# Side-chain requirements of a nanobody against a DUF5753 domain-containing protein

The target is a DUF5753 domain-containing protein, and the sequence used here may represent a single domain of it. Its binding site spans several strands and neighbouring loops, where aromatic and aliphatic side chains lie among charged ones.

Target sequence: MNTWATWTTQGVLAGHGGVRTVEVGVITGDLTLHTMWIDGEARLTVQYSGALDWFTVEGSPVPAADEATAREVHQRMVEAVKTGGGATAPAQG

Starting nanobody (VHH) sequence: QLQLVESGGGLVQAGGSMRLSCAASRNILLYLVGWHRQAPGKQRELVAKIIMEYTKYADSVKGRFTISRDNTKNTVYLQMNSLKVEDTAVYYCAADDVITNEEYWGQGTQVTVSS

Residues are numbered sequentially along each chain, without an antibody numbering scheme. All structures and effects on binding described here are inferred by computation, and none has been observed experimentally.

In the starting model, the binder's CDR1 lies against target His34, Thr45, Leu52, Asp53 and Trp54 and also reaches Trp4. CDR2 meets target Met1, Met36, Ile38, Asp39, Glu41 and Arg43, while CDR3 rests on His34, Met36 and Trp54. Each step mutates the current lead, meaning the best design so far, and is compared with it.

## Step 1: L30I

Binder Leu30, in CDR1, rests against target His34 and Trp54 and is changed to its isomer isoleucine. The predicted status of L30I is diminished affinity relative to the starting design, which remains the lead. The variant has no reliable modelled pose. Branching closer to the backbone may fit less well in this sequence background.

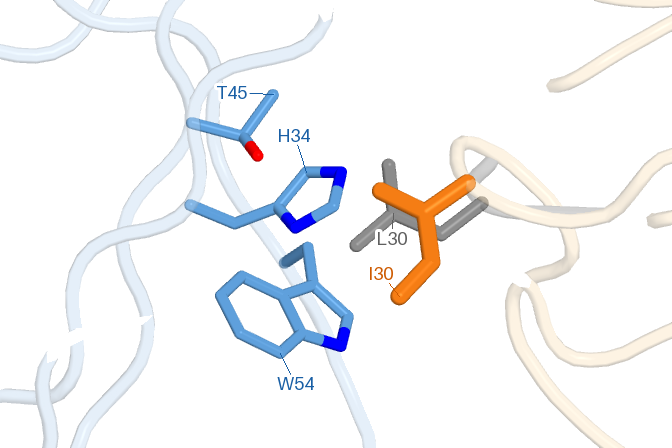
L30I with target His34, Thr45 and Trp54, showing the old side chain in gray, the new one in orange and target residues in blue. The close-ups each come from a single predicted structure, whose polar contacts are dashed; the text counts only contacts that most of the models share.

## Step 2: M52E+V98I

Binder Met52 (CDR2), which packs against target Arg43, becomes glutamate, and Val98 (CDR3), which contacts target Met36, becomes isoleucine. With M52E+V98I in place, predicted binding falls, and neither mutation is kept. The binder cannot be placed with confidence, so nothing supports a salt bridge from the new glutamate to Arg43. Either mutation, or both, could be responsible.

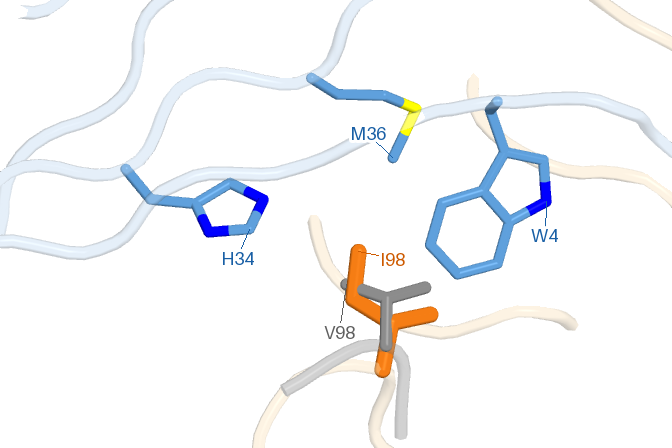
V98I, one mutation of the pair, with target Trp4, His34 and Met36.

## Step 3: K56D

Binder Lys56, in CDR2, only grazes target Asn2, and aspartate reverses its charge. Computationally, the binder carrying K56D binds more favorably than the current lead and replaces it. Asp56 packs against target Met1. A carboxylate may suit the positively charged amino terminus of the modelled chain better than lysine does, although the model shows only packing.

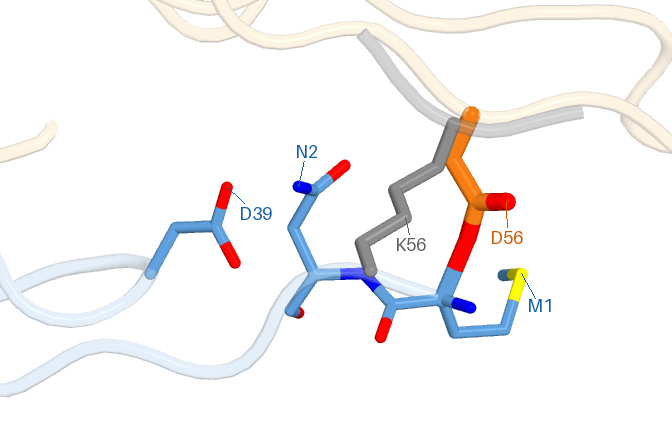
K56D with target Met1, Asn2 and Asp39.

## Step 4: M52A

Binder Met52, lying against target Arg43, is shortened to alanine. For M52A, predicted affinity for the target worsens greatly, and the mutation is dropped. No dependable pose emerges. A methyl group is probably too short to cover the long arginine side chain as methionine does.

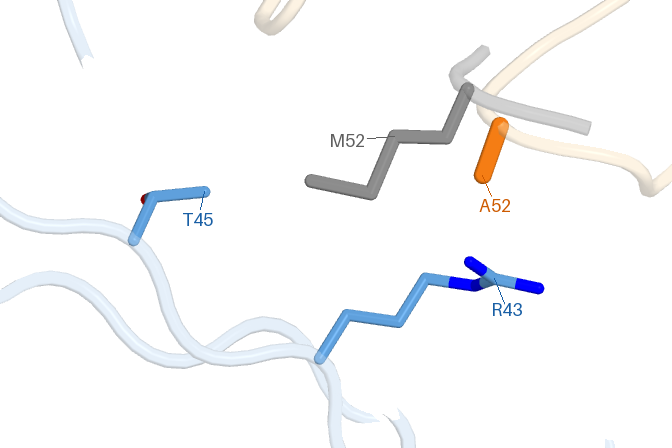
M52A with target Arg43 and Thr45.

## Step 5: L30M

Methionine replaces binder Leu30 beside target His34 and Trp54. The predicted status of L30M is sharply diminished affinity, so leucine stays. The variant's position on the target is uncertain. Hydrophobicity alone seems insufficient here, and a flexible, unbranched chain may fill the space by these rings less well than leucine.

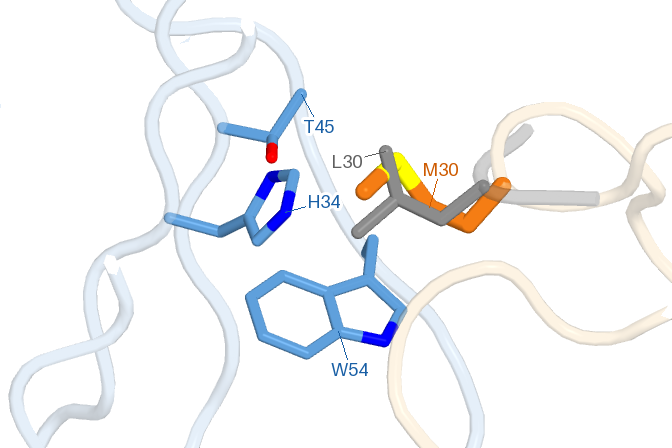
L30M with target His34, Thr45 and Trp54.

## Step 6: K49N+Y54S

In CDR2, binder Lys49 becomes asparagine and Tyr54 becomes serine. Lys49 touches target Met1, while Tyr54 packs against target Ile38, Asp39 and Arg43 and hydrogen-bonds to Glu41 and Arg43. With K49N+Y54S in place, predicted binding rises substantially, and both mutations join K56D in the current lead.

Asn49 makes only marginal contact with target Asn2. Ser54 hydrogen-bonds to target Asn2 and Asp39 and stays against Ile38. Elsewhere, binder Ile51 gains contact with target Trp4 as binder Leu32 loses it, and binder Glu53 now packs against target Arg43. The smaller side chains may let CDR2 settle more closely, and removing another lysine near the target's amino terminus may also help. The separate contributions of the two mutations are unknown.

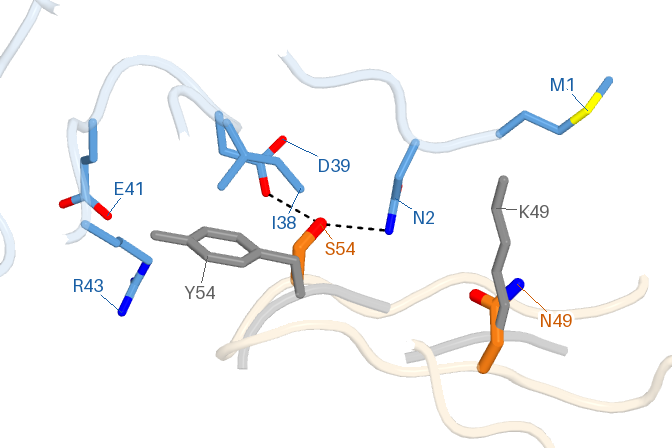
K49N+Y54S with target Met1, Asn2, Ile38, Asp39, Glu41 and Arg43.

## Step 7: S54G

Binder Ser54, which hydrogen-bonds to target Asn2 and Asp39 and touches Ile38, becomes glycine. Computationally, the binder carrying S54G binds far less favorably than the current lead, which keeps serine. The model yields no trustworthy arrangement of the complex. Loss of the hydroxyl is a likely cause, and glycine may also loosen the loop.

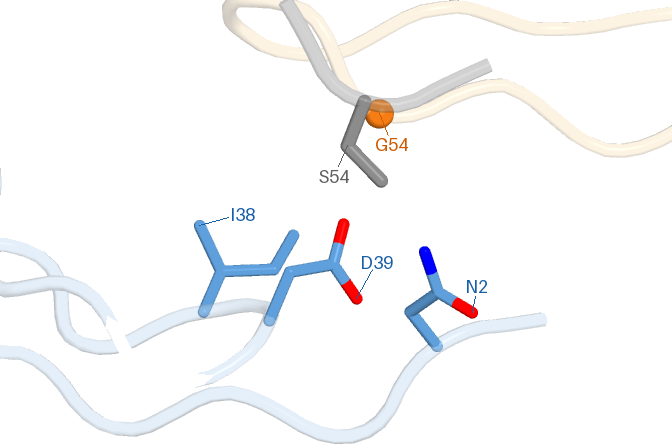
S54G with target Asn2, Ile38 and Asp39.

## Step 8: M52Y

Binder Met52, whose packing partner is target Arg43, becomes tyrosine. For M52Y, predicted affinity for the target improves, and the mutation is carried forward. Tyr52 retains Arg43 and also reaches target Met36. Binder Leu32 regains target Trp4, while binder Glu53 gives up its packing against Arg43. The broad ring plausibly spans the two strand residues better, since aromatic faces pair well with both arginine and methionine.

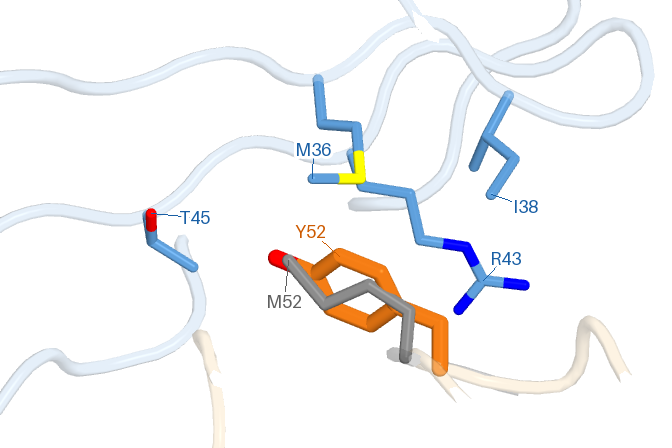
M52Y with target Met36, Ile38, Arg43 and Thr45.

## Step 9: L32Y+E53G

Binder Leu32 (CDR1), which rests on target Trp4, becomes tyrosine, and Glu53 (CDR2), now only brushing target Arg43, becomes glycine. The predicted status of L32Y+E53G is greatly diminished affinity, and the pair is discarded. Tyr32 contacts target Met1 instead of Trp4, binder Ile51 makes the same switch, and Gly53 remains at the fringe of Arg43. Lost packing around Trp4 could explain the decline, but added loop flexibility from glycine cannot be excluded.

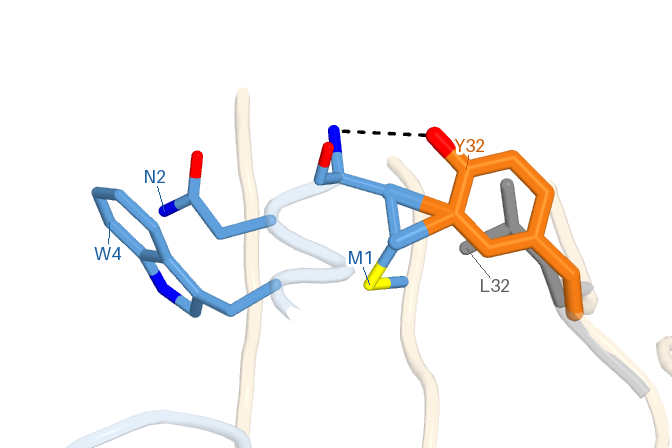
L32Y, one mutation of the pair, with target Met1, Asn2 and Trp4.

## Step 10: Y52G

Binder Tyr52, which spans target Met36 and Arg43, becomes glycine. With Y52G in place, predicted binding falls steeply, so tyrosine is retained. The variant has no well-defined pose. Together with M52A, this result suggests that position 52 needs a side chain large enough to reach the target's strands.

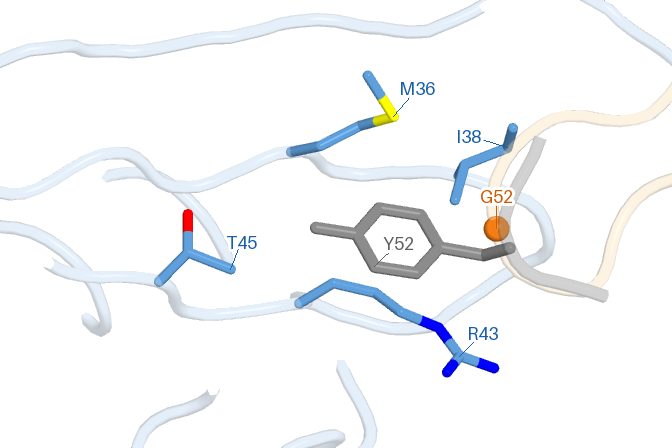
Y52G laid onto the current lead's pose, with target Met36, Ile38, Arg43 and Thr45.

## Step 11: I51Q

Binder Ile51, in CDR2, contacts target Trp4 and Met36 and is changed to glutamine. Computationally, the binder carrying I51Q binds much less favorably, and the current lead stands. Its contacts cannot be assigned reliably. A polar amide would probably shed water between these largely nonpolar residues without gaining adequate hydrogen bonds in return.

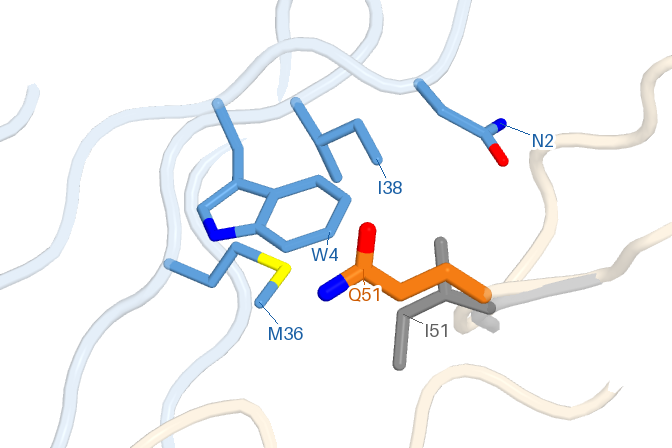
I51Q laid onto the current lead's pose, with target Asn2, Trp4, Met36 and Ile38.

## Step 12: L30D

Aspartate replaces binder Leu30 at its contact with target His34 and Trp54. For L30D, predicted affinity for the target worsens severely, and the mutation is not kept. The complex again lacks a credible pose. A short, charged side chain would be expected both to lose leucine's packing and to be costly to bury beside tryptophan.

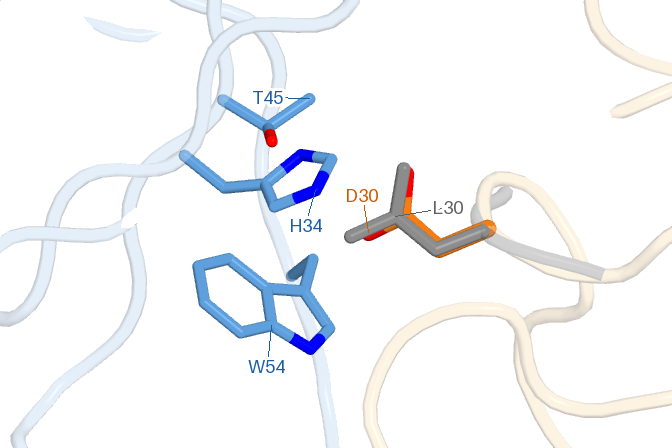
L30D laid onto the current lead's pose, with target His34, Thr45 and Trp54.

## Step 13: S54I

Binder Ser54, which in the current lead touches target Ile38 and hydrogen-bonds to Asp39, becomes isoleucine. The predicted status of S54I is diminished affinity, so serine stays. Ile54 keeps the Ile38 contact but loses the hydrogen bond. Binder Glu53 also comes close to the like-charged target Glu41, and binder Ile51 loses target Trp4. The missing hydroxyl and a displaced loop may both contribute.

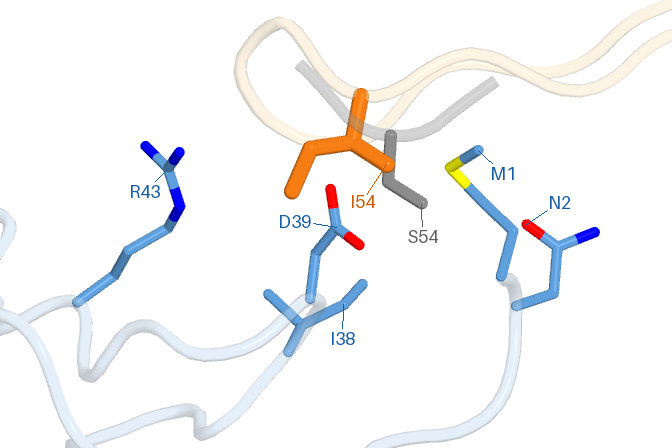
S54I with target Met1, Asn2, Ile38, Asp39 and Arg43.

## Step 14: L30I

Binder Leu30, still against target His34 and Trp54, is again changed to isoleucine, now alongside the altered CDR2. With L30I in place, predicted binding stays about level, and the current lead keeps leucine. Ile30 holds Trp54 and exchanges His34 for target Thr45. The contacts do not explain the contrast with step 1, although firmer anchoring through CDR2 might make the change easier to tolerate.

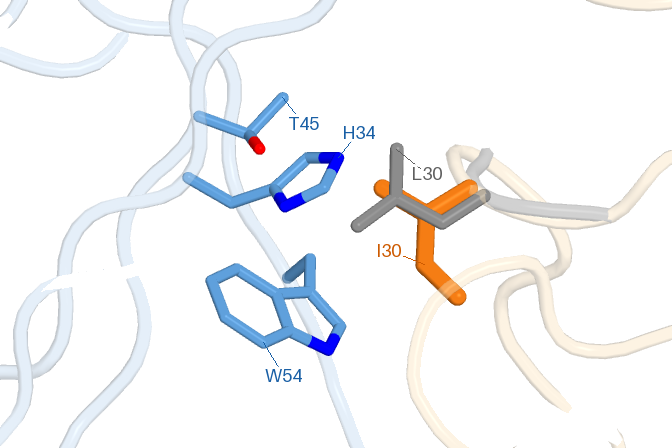
L30I in the later background, with target His34, Thr45 and Trp54.

## Step 15: D56E

Binder Asp56, which lies against target Met1, is lengthened to glutamate. Computationally, the binder carrying D56E binds comparably to the current lead, which keeps aspartate. Glu56 packs against target Met1 and Asn2 and hydrogen-bonds to their backbone. These added contacts bring no evident gain, perhaps because the shared negative charge matters most or because ordering a longer side chain offsets them.

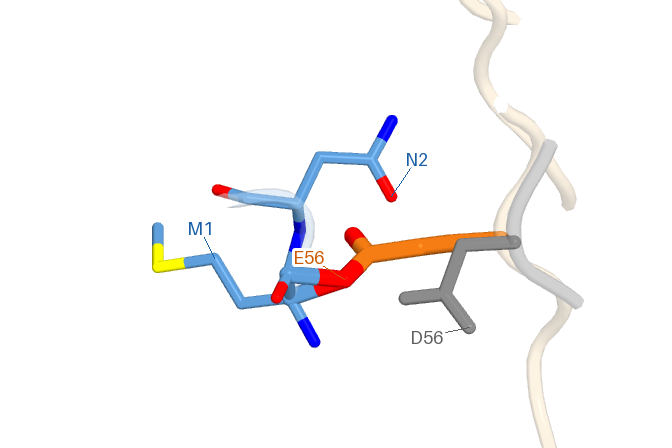
D56E with target Met1 and Asn2.

## Step 16: I51L

Binder Ile51, seated against target Trp4 and Met36, becomes leucine. For I51L, predicted affinity for the target worsens, and isoleucine is retained. Leu51 keeps both partners and adds target Met1 and Ile38, but binder Leu32 shifts from Trp4 to Met1. Leucine's different shape may disturb the joint packing around Trp4, at a cost that its wider contacts do not repay.

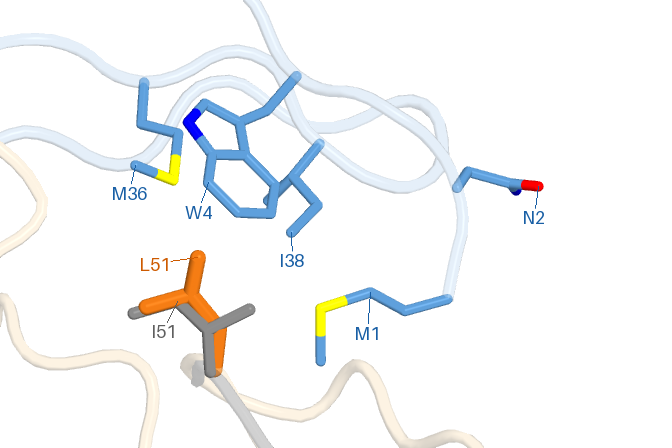
I51L with target Met1, Asn2, Trp4, Met36 and Ile38.

## Final design: K49N+M52Y+Y54S+K56D

The best design overall is the lead established in step 8. It is predicted to bind far better than the starting nanobody, and its interface is modelled with confidence. All of its mutations lie in CDR2.

Final sequence: QLQLVESGGGLVQAGGSMRLSCAASRNILLYLVGWHRQAPGKQRELVANIIYESTDYADSVKGRFTISRDNTKNTVYLQMNSLKVEDTAVYYCAADDVITNEEYWGQGTQVTVSS

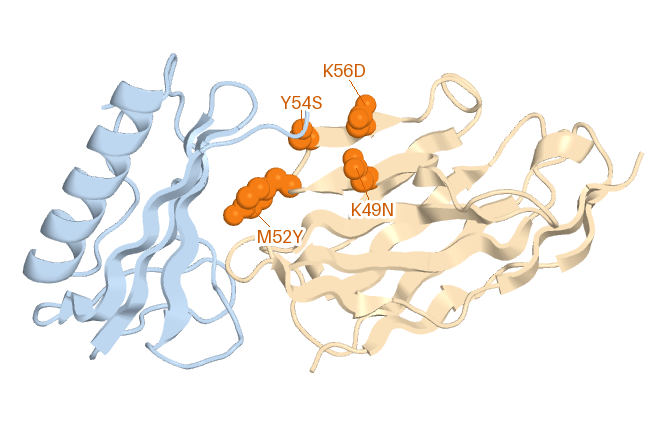
The whole final complex, with the target in pale blue, the binder in pale orange and the side chains that differ from the start as orange spheres.

## What the target wants from a binder

The predictions favor a nonpolar surface over target Trp4, His34, Met36 and Trp54. Binder Leu29, Leu30 and Ile99 gather around Trp54, Leu32 and Ile51 cover Trp4, and Ile51, Tyr52 and Val98 meet Met36. Binder Arg26 and Asn27 extend the interface along the target's Leu52 to Trp54 loop, although neither is varied here. Branched aliphatic residues are preferred at binder positions 30 and 51, with leucine at 30 (or isoleucine in the final background) and isoleucine at 51.

Elsewhere in CDR2, the predictions favor a large side chain at 52, with tyrosine the best tried, and an acidic residue at 56 near the target's amino terminus. They also favor a small hydrogen-bonding serine at 54, facing target Asp39, together with asparagine at 49, which is tested only in that pairing.

The predictions argue against methionine or aspartate at 30, glutamine or leucine at 51, truncation at 52, and glycine or isoleucine at 54. They also caution against changes that pull binder Leu32 or Ile51 away from target Trp4 in the final arrangement, even when new contacts form elsewhere.